# Mutations in an antibody Fv against an Alkalibacillus DUF3221 protein

Target, a DUF3221 domain-containing protein from Alkalibacillus: MKKVIVFMIITVPLSGCGQSNQNVEDVQKVHEGTIVDKRERHDGTLQFLLVSNVEEEEIQDKSEEELISLAQDEDGAYYSVNDEKFDELSIGQKVEVIWNGNQEESNPPQRMADMIETISNP

Starting Fv, numbered sequentially along its heavy (H:) and light (L:) chains: VH: EVQLQQPGPVLVKPGASVRMSCKASGYTFTSGVMNWVKQSHGKSLEWIGIIRPSRGTTKYNQKFKGKATLTVDTSSSTAYMELNSLTSEDSAVYYCTRTERSEVGFTDNMYWGQGTSVTVSS VL: DVVLTQTPLSLPVNIGDQASISCKSTKSSEDDYGDNYLDWYLQKPGQSPQLLIYLASKRYSGVPDRFSGSGSGTDFTLKISRVEAEDLGVYYCFQYLETSTFGSGTKLEIK

All structures and binding changes described here are computed predictions, not measurements.

## Light-chain loops and CDR-H3

Trial 1 combines L:p.Asp35Ala and L:p.Ser100Arg. On the target, whose residues carry no prefix, L:Asp35 hydrogen-bonds to Ser106 and Gln110 near the like-charged Glu104, while L:Ser100 bonds to His42 through backbone and side chain. Once both mutations are in the sequence, predicted affinity is far lower, and the starting design remains the parent. The variant cannot be placed reliably, so lost hydrogen bonds and crowding by arginine are only possible causes.

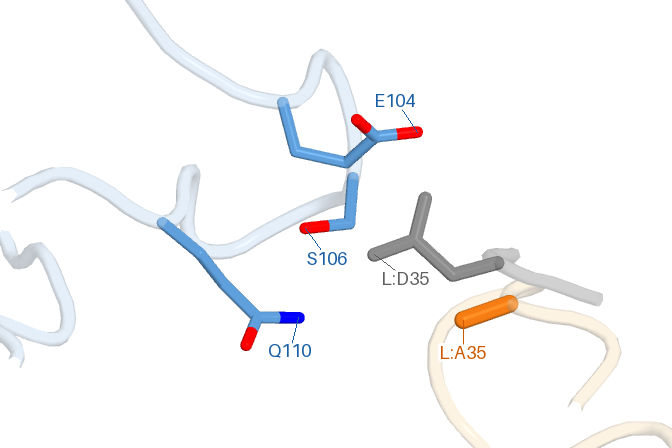
L:p.Asp35Ala, with the old side chain in gray, the new in orange, and target Glu104, Ser106 and Gln110 in blue. Throughout, dashed lines are the polar contacts of just the one model drawn; only those that persist from model to model count as bonds in the text.

Trial 2 pairs L:p.Leu55Thr, at a CDR-L2 leucine resting against Glu104, with L:p.Ser100Thr, at the serine bonded to His42. In their presence, modelled binding appears diminished, and the parent stays. No dependable structure emerges. Threonine retains a hydroxyl, so its added methyl may fit poorly beside His42, or the leucine's packing may be missed.

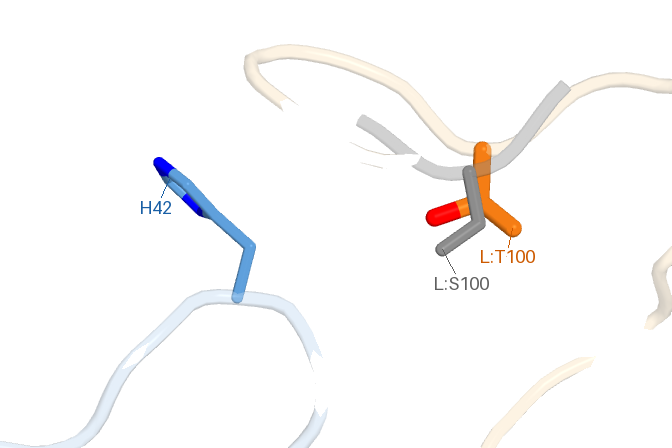
L:p.Ser100Thr beside target His42.

Trial 3 introduces H:p.Glu103Tyr and L:p.Tyr33Thr. H:Glu103 has no stable partner, whereas L:Tyr33 lies against Ile68 and Asn107 and shares a backbone hydrogen bond with the latter. This variant is a stronger predicted binder and becomes the parent. H:Tyr103 meets Thr45, Glu104 and Gln110; L:Thr33 keeps the backbone bond and contacts Asn107 and Pro108; and L:Asp31 gains a salt bridge to Arg41. Replacing an unpaired acid near an acidic surface plausibly helps, although either mutation could be responsible.

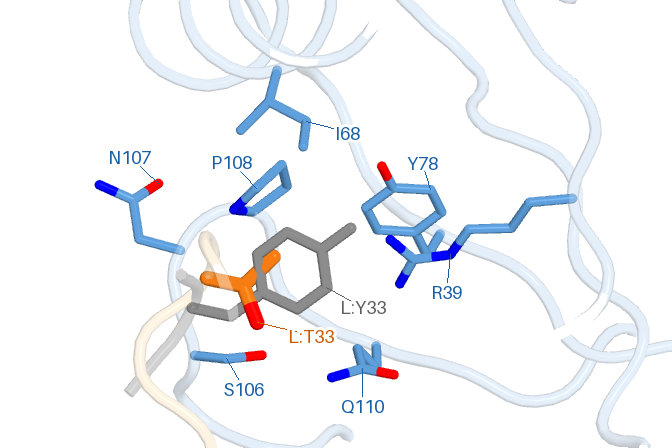
L:p.Tyr33Thr among target residues including Ile68, Asn107 and Pro108.

Trial 4 alters CDR-H3 with H:p.Ser102Gly and H:p.Gly105Val. The serine only grazes Met112, and the glycine makes no lasting contact. With these mutations, the binder is expected to rank alongside the parent, which is retained. H:Gly102 brushes Ser80 and H:Val105 finds no partner, suggesting that little is gained or lost.

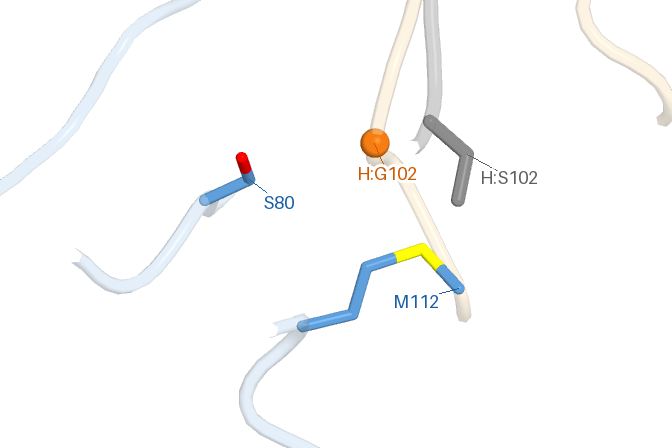
H:p.Ser102Gly with target Ser80 and Met112.

## The target's Asp83 patch and His42 loop

Trial 5 tests H:p.Arg52Asn with L:p.Thr99Asp. H:Arg52 in CDR-H2 forms salt bridges with Glu40 and Asp83, bonds to the Gly44 backbone and leans on Leu46; L:Thr99 in CDR-L3 just reaches His42. The predicted effect on binding is strongly detrimental, and the pair is dropped. The bound arrangement is uncertain, but asparagine has neither the charge nor the length to span these acids, a likely cost.

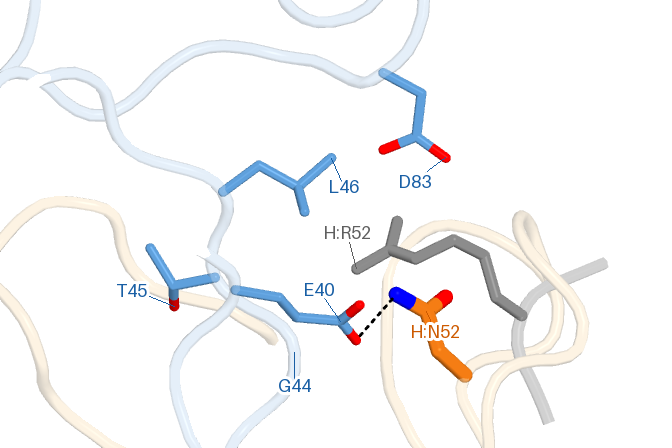
H:p.Arg52Asn with target Glu40, Gly44, Thr45, Leu46 and Asp83.

Trial 6 makes H:p.Gly105Ile, at the unengaged CDR-H3 glycine, and L:p.Thr99Arg, at the threonine skimming His42. Once they are in place, computed affinity is far lower, so the parent stands. Neither new side chain holds a contact, and the binder shifts, separating H:Trp47 from His42, H:Val104 from Asn102 and L:Asp31 from Arg41. Added bulk or charge at the margins may disturb contacts elsewhere.

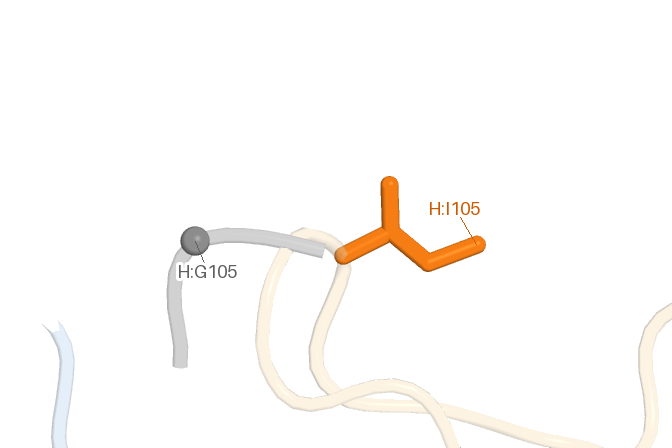
H:p.Gly105Ile, with the parent overlaid on the new pose and no target residue near enough to draw.

Trial 7 combines H:p.Ser54Ala and L:p.Ser100Asn, replacing serines that hydrogen-bond to Asp83 and His42, respectively. In their presence, predicted binding appears greatly diminished, and neither is kept. H:Ala54 scarcely reaches Asp83, and L:Asn100 bonds only to the His42 backbone. L:Leu97 gains a backbone bond to His42, but H:Trp47 and H:Lys59 lose their packing there. Arg41 also loses L:Asp31 and lies near the like-charged H:Arg101. Small hydroxyl side chains may suit one or both of these polar sites.

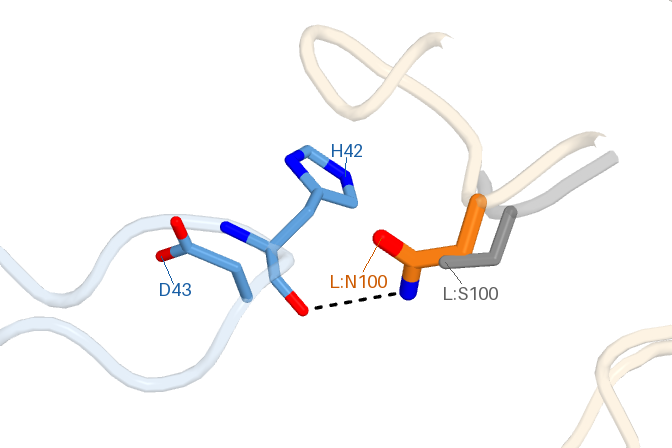
L:p.Ser100Asn beside target His42 and Asp43.

Trial 8 joins H:p.Arg52Ala, at the arginine bridging Glu40 and Asp83, to L:p.Tyr37Trp, at a CDR-L1 tyrosine lying against Arg41. This variant is predicted to be a much weaker binder than the parent and is discarded. Its placement is unresolved. Alanine cannot form the salt bridges, which probably matters, and any cost of the larger tryptophan ring cannot be separated out.

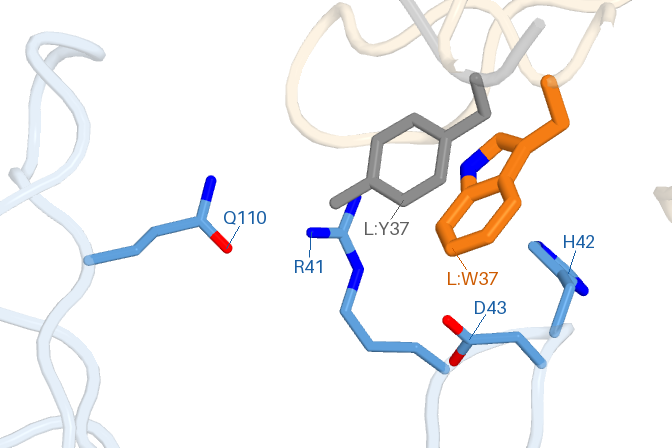
L:p.Tyr37Trp with target Arg41, His42, Asp43 and Gln110.

Trial 9 applies H:p.Gly32Tyr and H:p.Arg52Phe. Both original residues engage Asp83, the CDR-H1 glycine through its backbone and the arginine through its charge. With these mutations, the binder is expected to rank far below the parent, which stays. No trustworthy complex results. An aromatic ring is presumably a poor substitute for a cation between carboxylates, and tyrosine may also crowd the glycine's site.

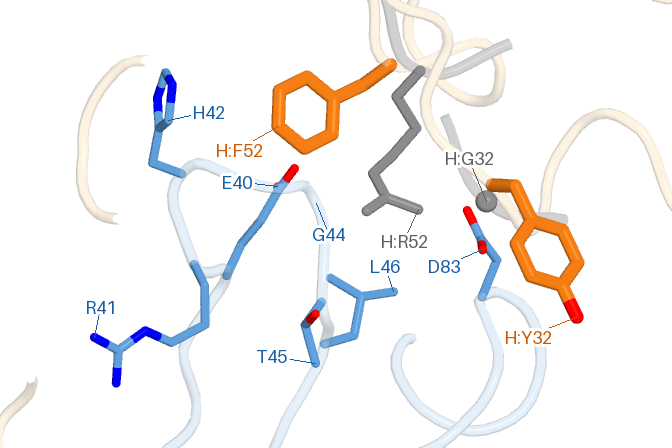
H:p.Arg52Phe and H:p.Gly32Tyr laid onto the parent's pose, with target residues including Glu40, Gly44, Leu46 and Asp83.

## Around the target's Asp43

Trial 10 introduces L:p.Tyr37Lys and L:p.Tyr96Asn at tyrosines that rest on Arg41 and Asp43, respectively. The computed effect on binding is detrimental, and the parent is kept. L:Lys37 forms a salt bridge with Asp43 but sits close to Arg41, while L:Asn96 still contacts Asp43. H:Lys59 releases His42, and H:Arg101 loses its packing against Asp43. Repulsion from Arg41 and reduced nonpolar surface may outweigh the new ion pair.

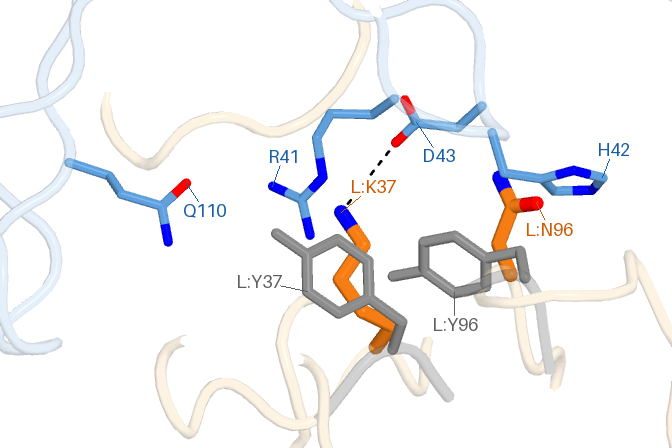
L:p.Tyr37Lys and L:p.Tyr96Asn with target Arg41, His42, Asp43 and Gln110.

Trial 11 pairs H:p.Arg101Pro with H:p.Tyr103His. The arginine forms a salt bridge with Asp43, and the tyrosine contacts Thr45, Glu104 and Gln110. Once both mutations are present, predicted affinity is essentially unchanged, and they are not adopted. H:Pro101 merely brushes Ser80 and H:His103 has no stable partner; H:Val104 also leaves Gln103, and L:Asp31 leaves Arg41. The contacts do not explain why these losses are tolerated.

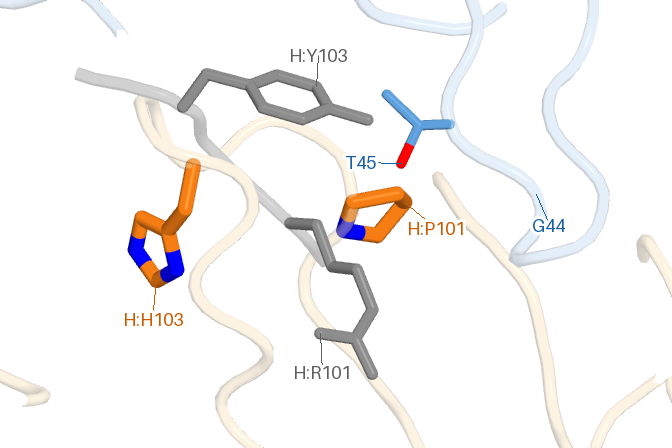
H:p.Tyr103His and H:p.Arg101Pro near target Gly44 and Thr45, with the parent overlaid on the new pose.

Trial 12 tests H:p.Tyr103Trp, at the same tyrosine by Thr45, Glu104 and Gln110, and L:p.Tyr96Thr, at the ring against Asp43. In their presence, modelled binding appears unaffected, leaving the parent in place. H:Trp103 lies against Asp114 instead, and L:Thr96 only skims His42 and Asp43. A new hydrogen bond from L:Thr33 to Gln110 may help offset packing lost by H:Arg101 and H:Val104.

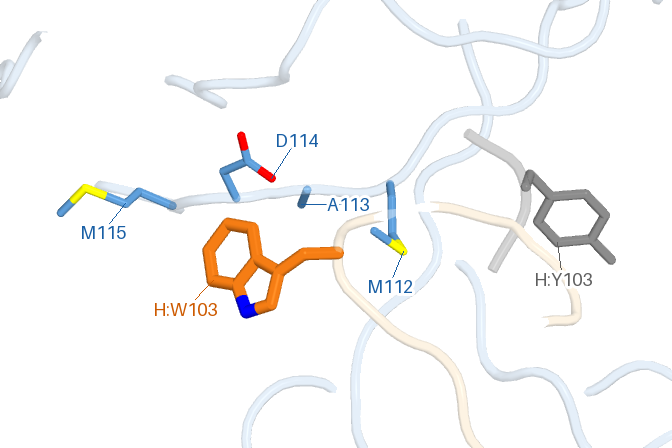
H:p.Tyr103Trp near target Met112, Ala113, Asp114 and Met115, with the parent overlaid on the new pose.

## The target's Ser80–Asp87 segment and neighboring contacts

Trial 13 combines H:p.Ser31Arg in CDR-H1 with H:p.Ser102Leu in CDR-H3. Both serines make only glancing contact, the first with Asn82 and Asp83 and the second with Met112. This variant is a stronger binder in the prediction and becomes the parent. H:Arg31 lies along Asn82 and forms a salt bridge with Glu84. H:Leu102 nestles against Ser80, Val81 and Met112, with a backbone bond to Ser80, although H:Lys59 loses His42. The longer side chains seem to reach an unused acid and a partly nonpolar patch, but their separate contributions are unknown.

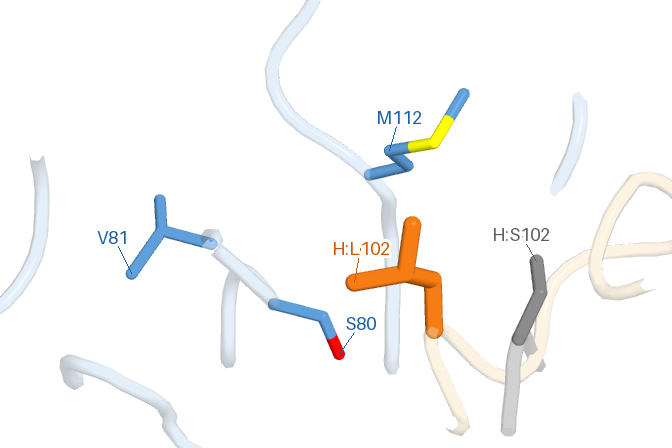
H:p.Ser102Leu with target Ser80, Val81 and Met112.

Trial 14 makes H:p.Gly105Ser, at the glycine without a partner, and L:p.Leu97Ser, at a leucine grazing Arg41 and His42. With them, the binder is expected to rank level with the parent, which is retained. H:Ser105 lightly touches Glu104, as L:Ser97 does His42. H:Lys59 and L:Tyr96 gain contacts with His42 while H:Trp47 loses its own, and CDR-L1 gives up hydrogen bonds to Ser106 and Asn107. These changes may roughly cancel.

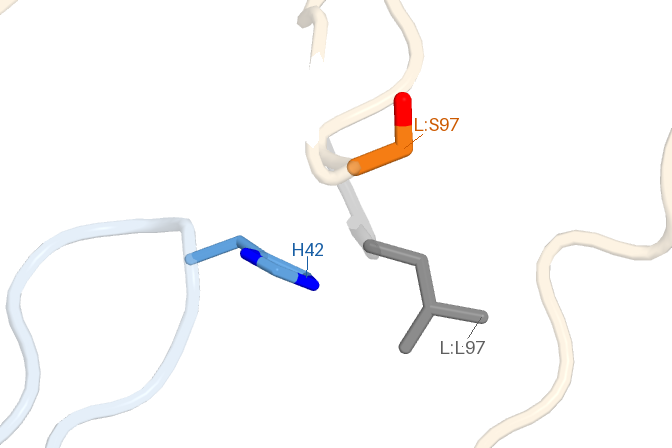
L:p.Leu97Ser beside target His42, with the parent overlaid on the new pose.

## CDR-H2 and the target's Arg41–Asp43 stretch

Trial 15 introduces H:p.Ile50Lys and H:p.Arg55Asn. The isoleucine sits against Asp43, and the arginine forms a salt bridge with Asp87. The predicted effect on binding is unfavorable, and both are dropped. H:Lys50 hardly reaches Glu40 and His42, and H:Asn55 is disengaged. The binder shifts, gaining CDR-L1 contacts along Arg41–Asp43 but drawing H:Leu102 off Val81 and Met112. Losing that packing and the Asp87 bridge probably outweighs the gains.

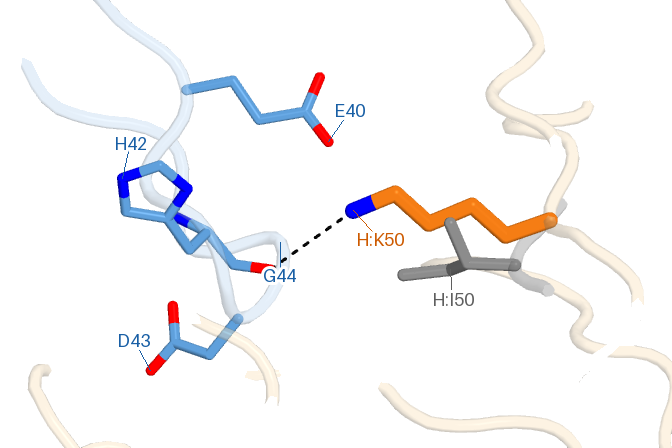
H:p.Ile50Lys with target Glu40, His42, Asp43 and Gly44.

Trial 16 pairs H:p.Arg52Asn with L:p.Tyr37Leu. The arginine still spans Glu40 and Asp83, while in this parent the tyrosine rests on Arg41 and hydrogen-bonds to it and to Gln110. Once these mutations are in the sequence, computed affinity is far lower, and the parent stays. The structure is too uncertain to interpret, but every variant lacking H:Arg52 fares similarly whatever accompanies it, which implicates the arginine.

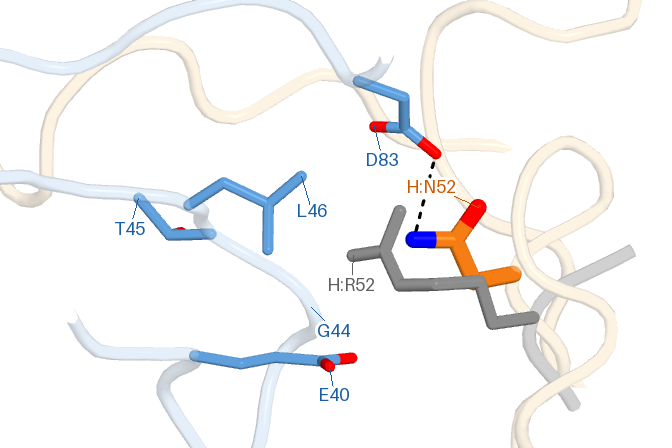
H:p.Arg52Asn among target Glu40, Gly44, Thr45, Leu46 and Asp83.

Trial 17 combines L:p.Tyr37Phe, at the tyrosine bonded to Arg41 and Gln110, with L:p.Tyr96Leu, at the one against Asp43. In their presence, predicted binding appears enhanced, and both are kept. L:Phe37 covers Arg41, His42 and Asp43, and L:Leu96 contacts His42 and Asp43. L:Asp35 gains a salt bridge to Arg41 and L:Leu97 a backbone bond to His42, while H:Trp47 leaves His42 and L:Thr33 leaves Asn107. Nonpolar side chains slightly smaller than tyrosine may let this loop settle more closely against the light chain.

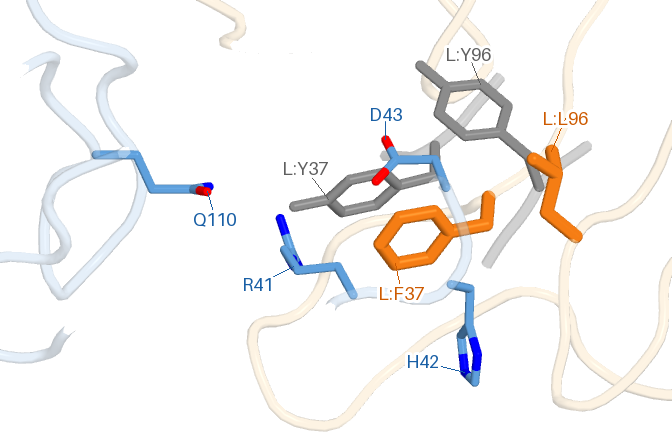
L:p.Tyr37Phe and L:p.Tyr96Leu with target Arg41, His42, Asp43 and Gln110.

## The whole interface

The best design comes from trial 17 and is predicted to bind far better than the start, with a confidently modelled interface. It carries H:p.Ser31Arg, H:p.Ser102Leu, H:p.Glu103Tyr, L:p.Tyr33Thr, L:p.Tyr37Phe and L:p.Tyr96Leu.

Its sequence: VH: EVQLQQPGPVLVKPGASVRMSCKASGYTFTRGVMNWVKQSHGKSLEWIGIIRPSRGTTKYNQKFKGKATLTVDTSSSTAYMELNSLTSEDSAVYYCTRTERLYVGFTDNMYWGQGTSVTVSS VL: DVVLTQTPLSLPVNIGDQASISCKSTKSSEDDTGDNFLDWYLQKPGQSPQLLIYLASKRYSGVPDRFSGSGSGTDFTLKISRVEAEDLGVYYCFQLLETSTFGSGTKLEIK

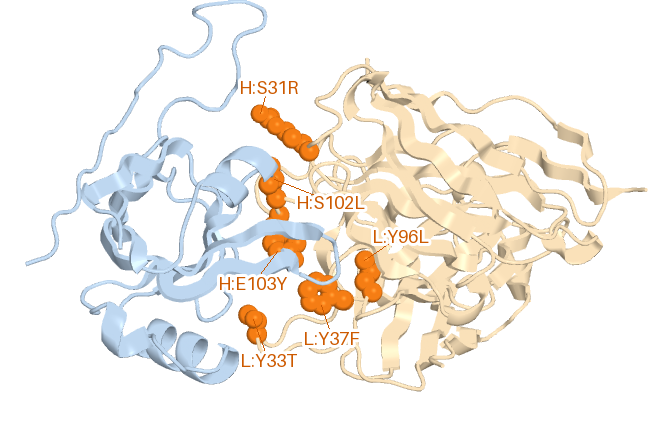
The final complex, with the target pale blue, the binder pale orange and side chains that differ from the start as orange spheres.

Because mutations come in pairs, preferences at single positions remain inferences. The predictions favor long cationic side chains facing the target's acids: above all H:Arg52 between Glu40 and Asp83, with H:Arg31 at Glu84 and H:Arg55 at Asp87. Small residues, H:Gly32 and H:Ser54, supply hydrogen bonds to Asp83, and an aliphatic H:Leu102 suits the patch formed by Ser80, Val81 and Met112.

Around Arg41–Asp43, they favor nonpolar packing from L:Phe37 and L:Leu96, with the acids L:Asp31 and L:Asp35 beside Arg41. H:Arg101 and H:Tyr103 also contact Asp43, but appear replaceable in an earlier parent. Serine is the safest choice at L:100, since every variant replacing it ranks lower, although its His42 bonds are not evident in the final complex.

The predictions argue against removing the CDR-H2 arginines, placing lysine at L:37 or H:50, and enlarging H:Gly105 and L:Thr99 together. Added positive charge appears useful where it can reach an acid without approaching Arg41 or displacing existing contacts.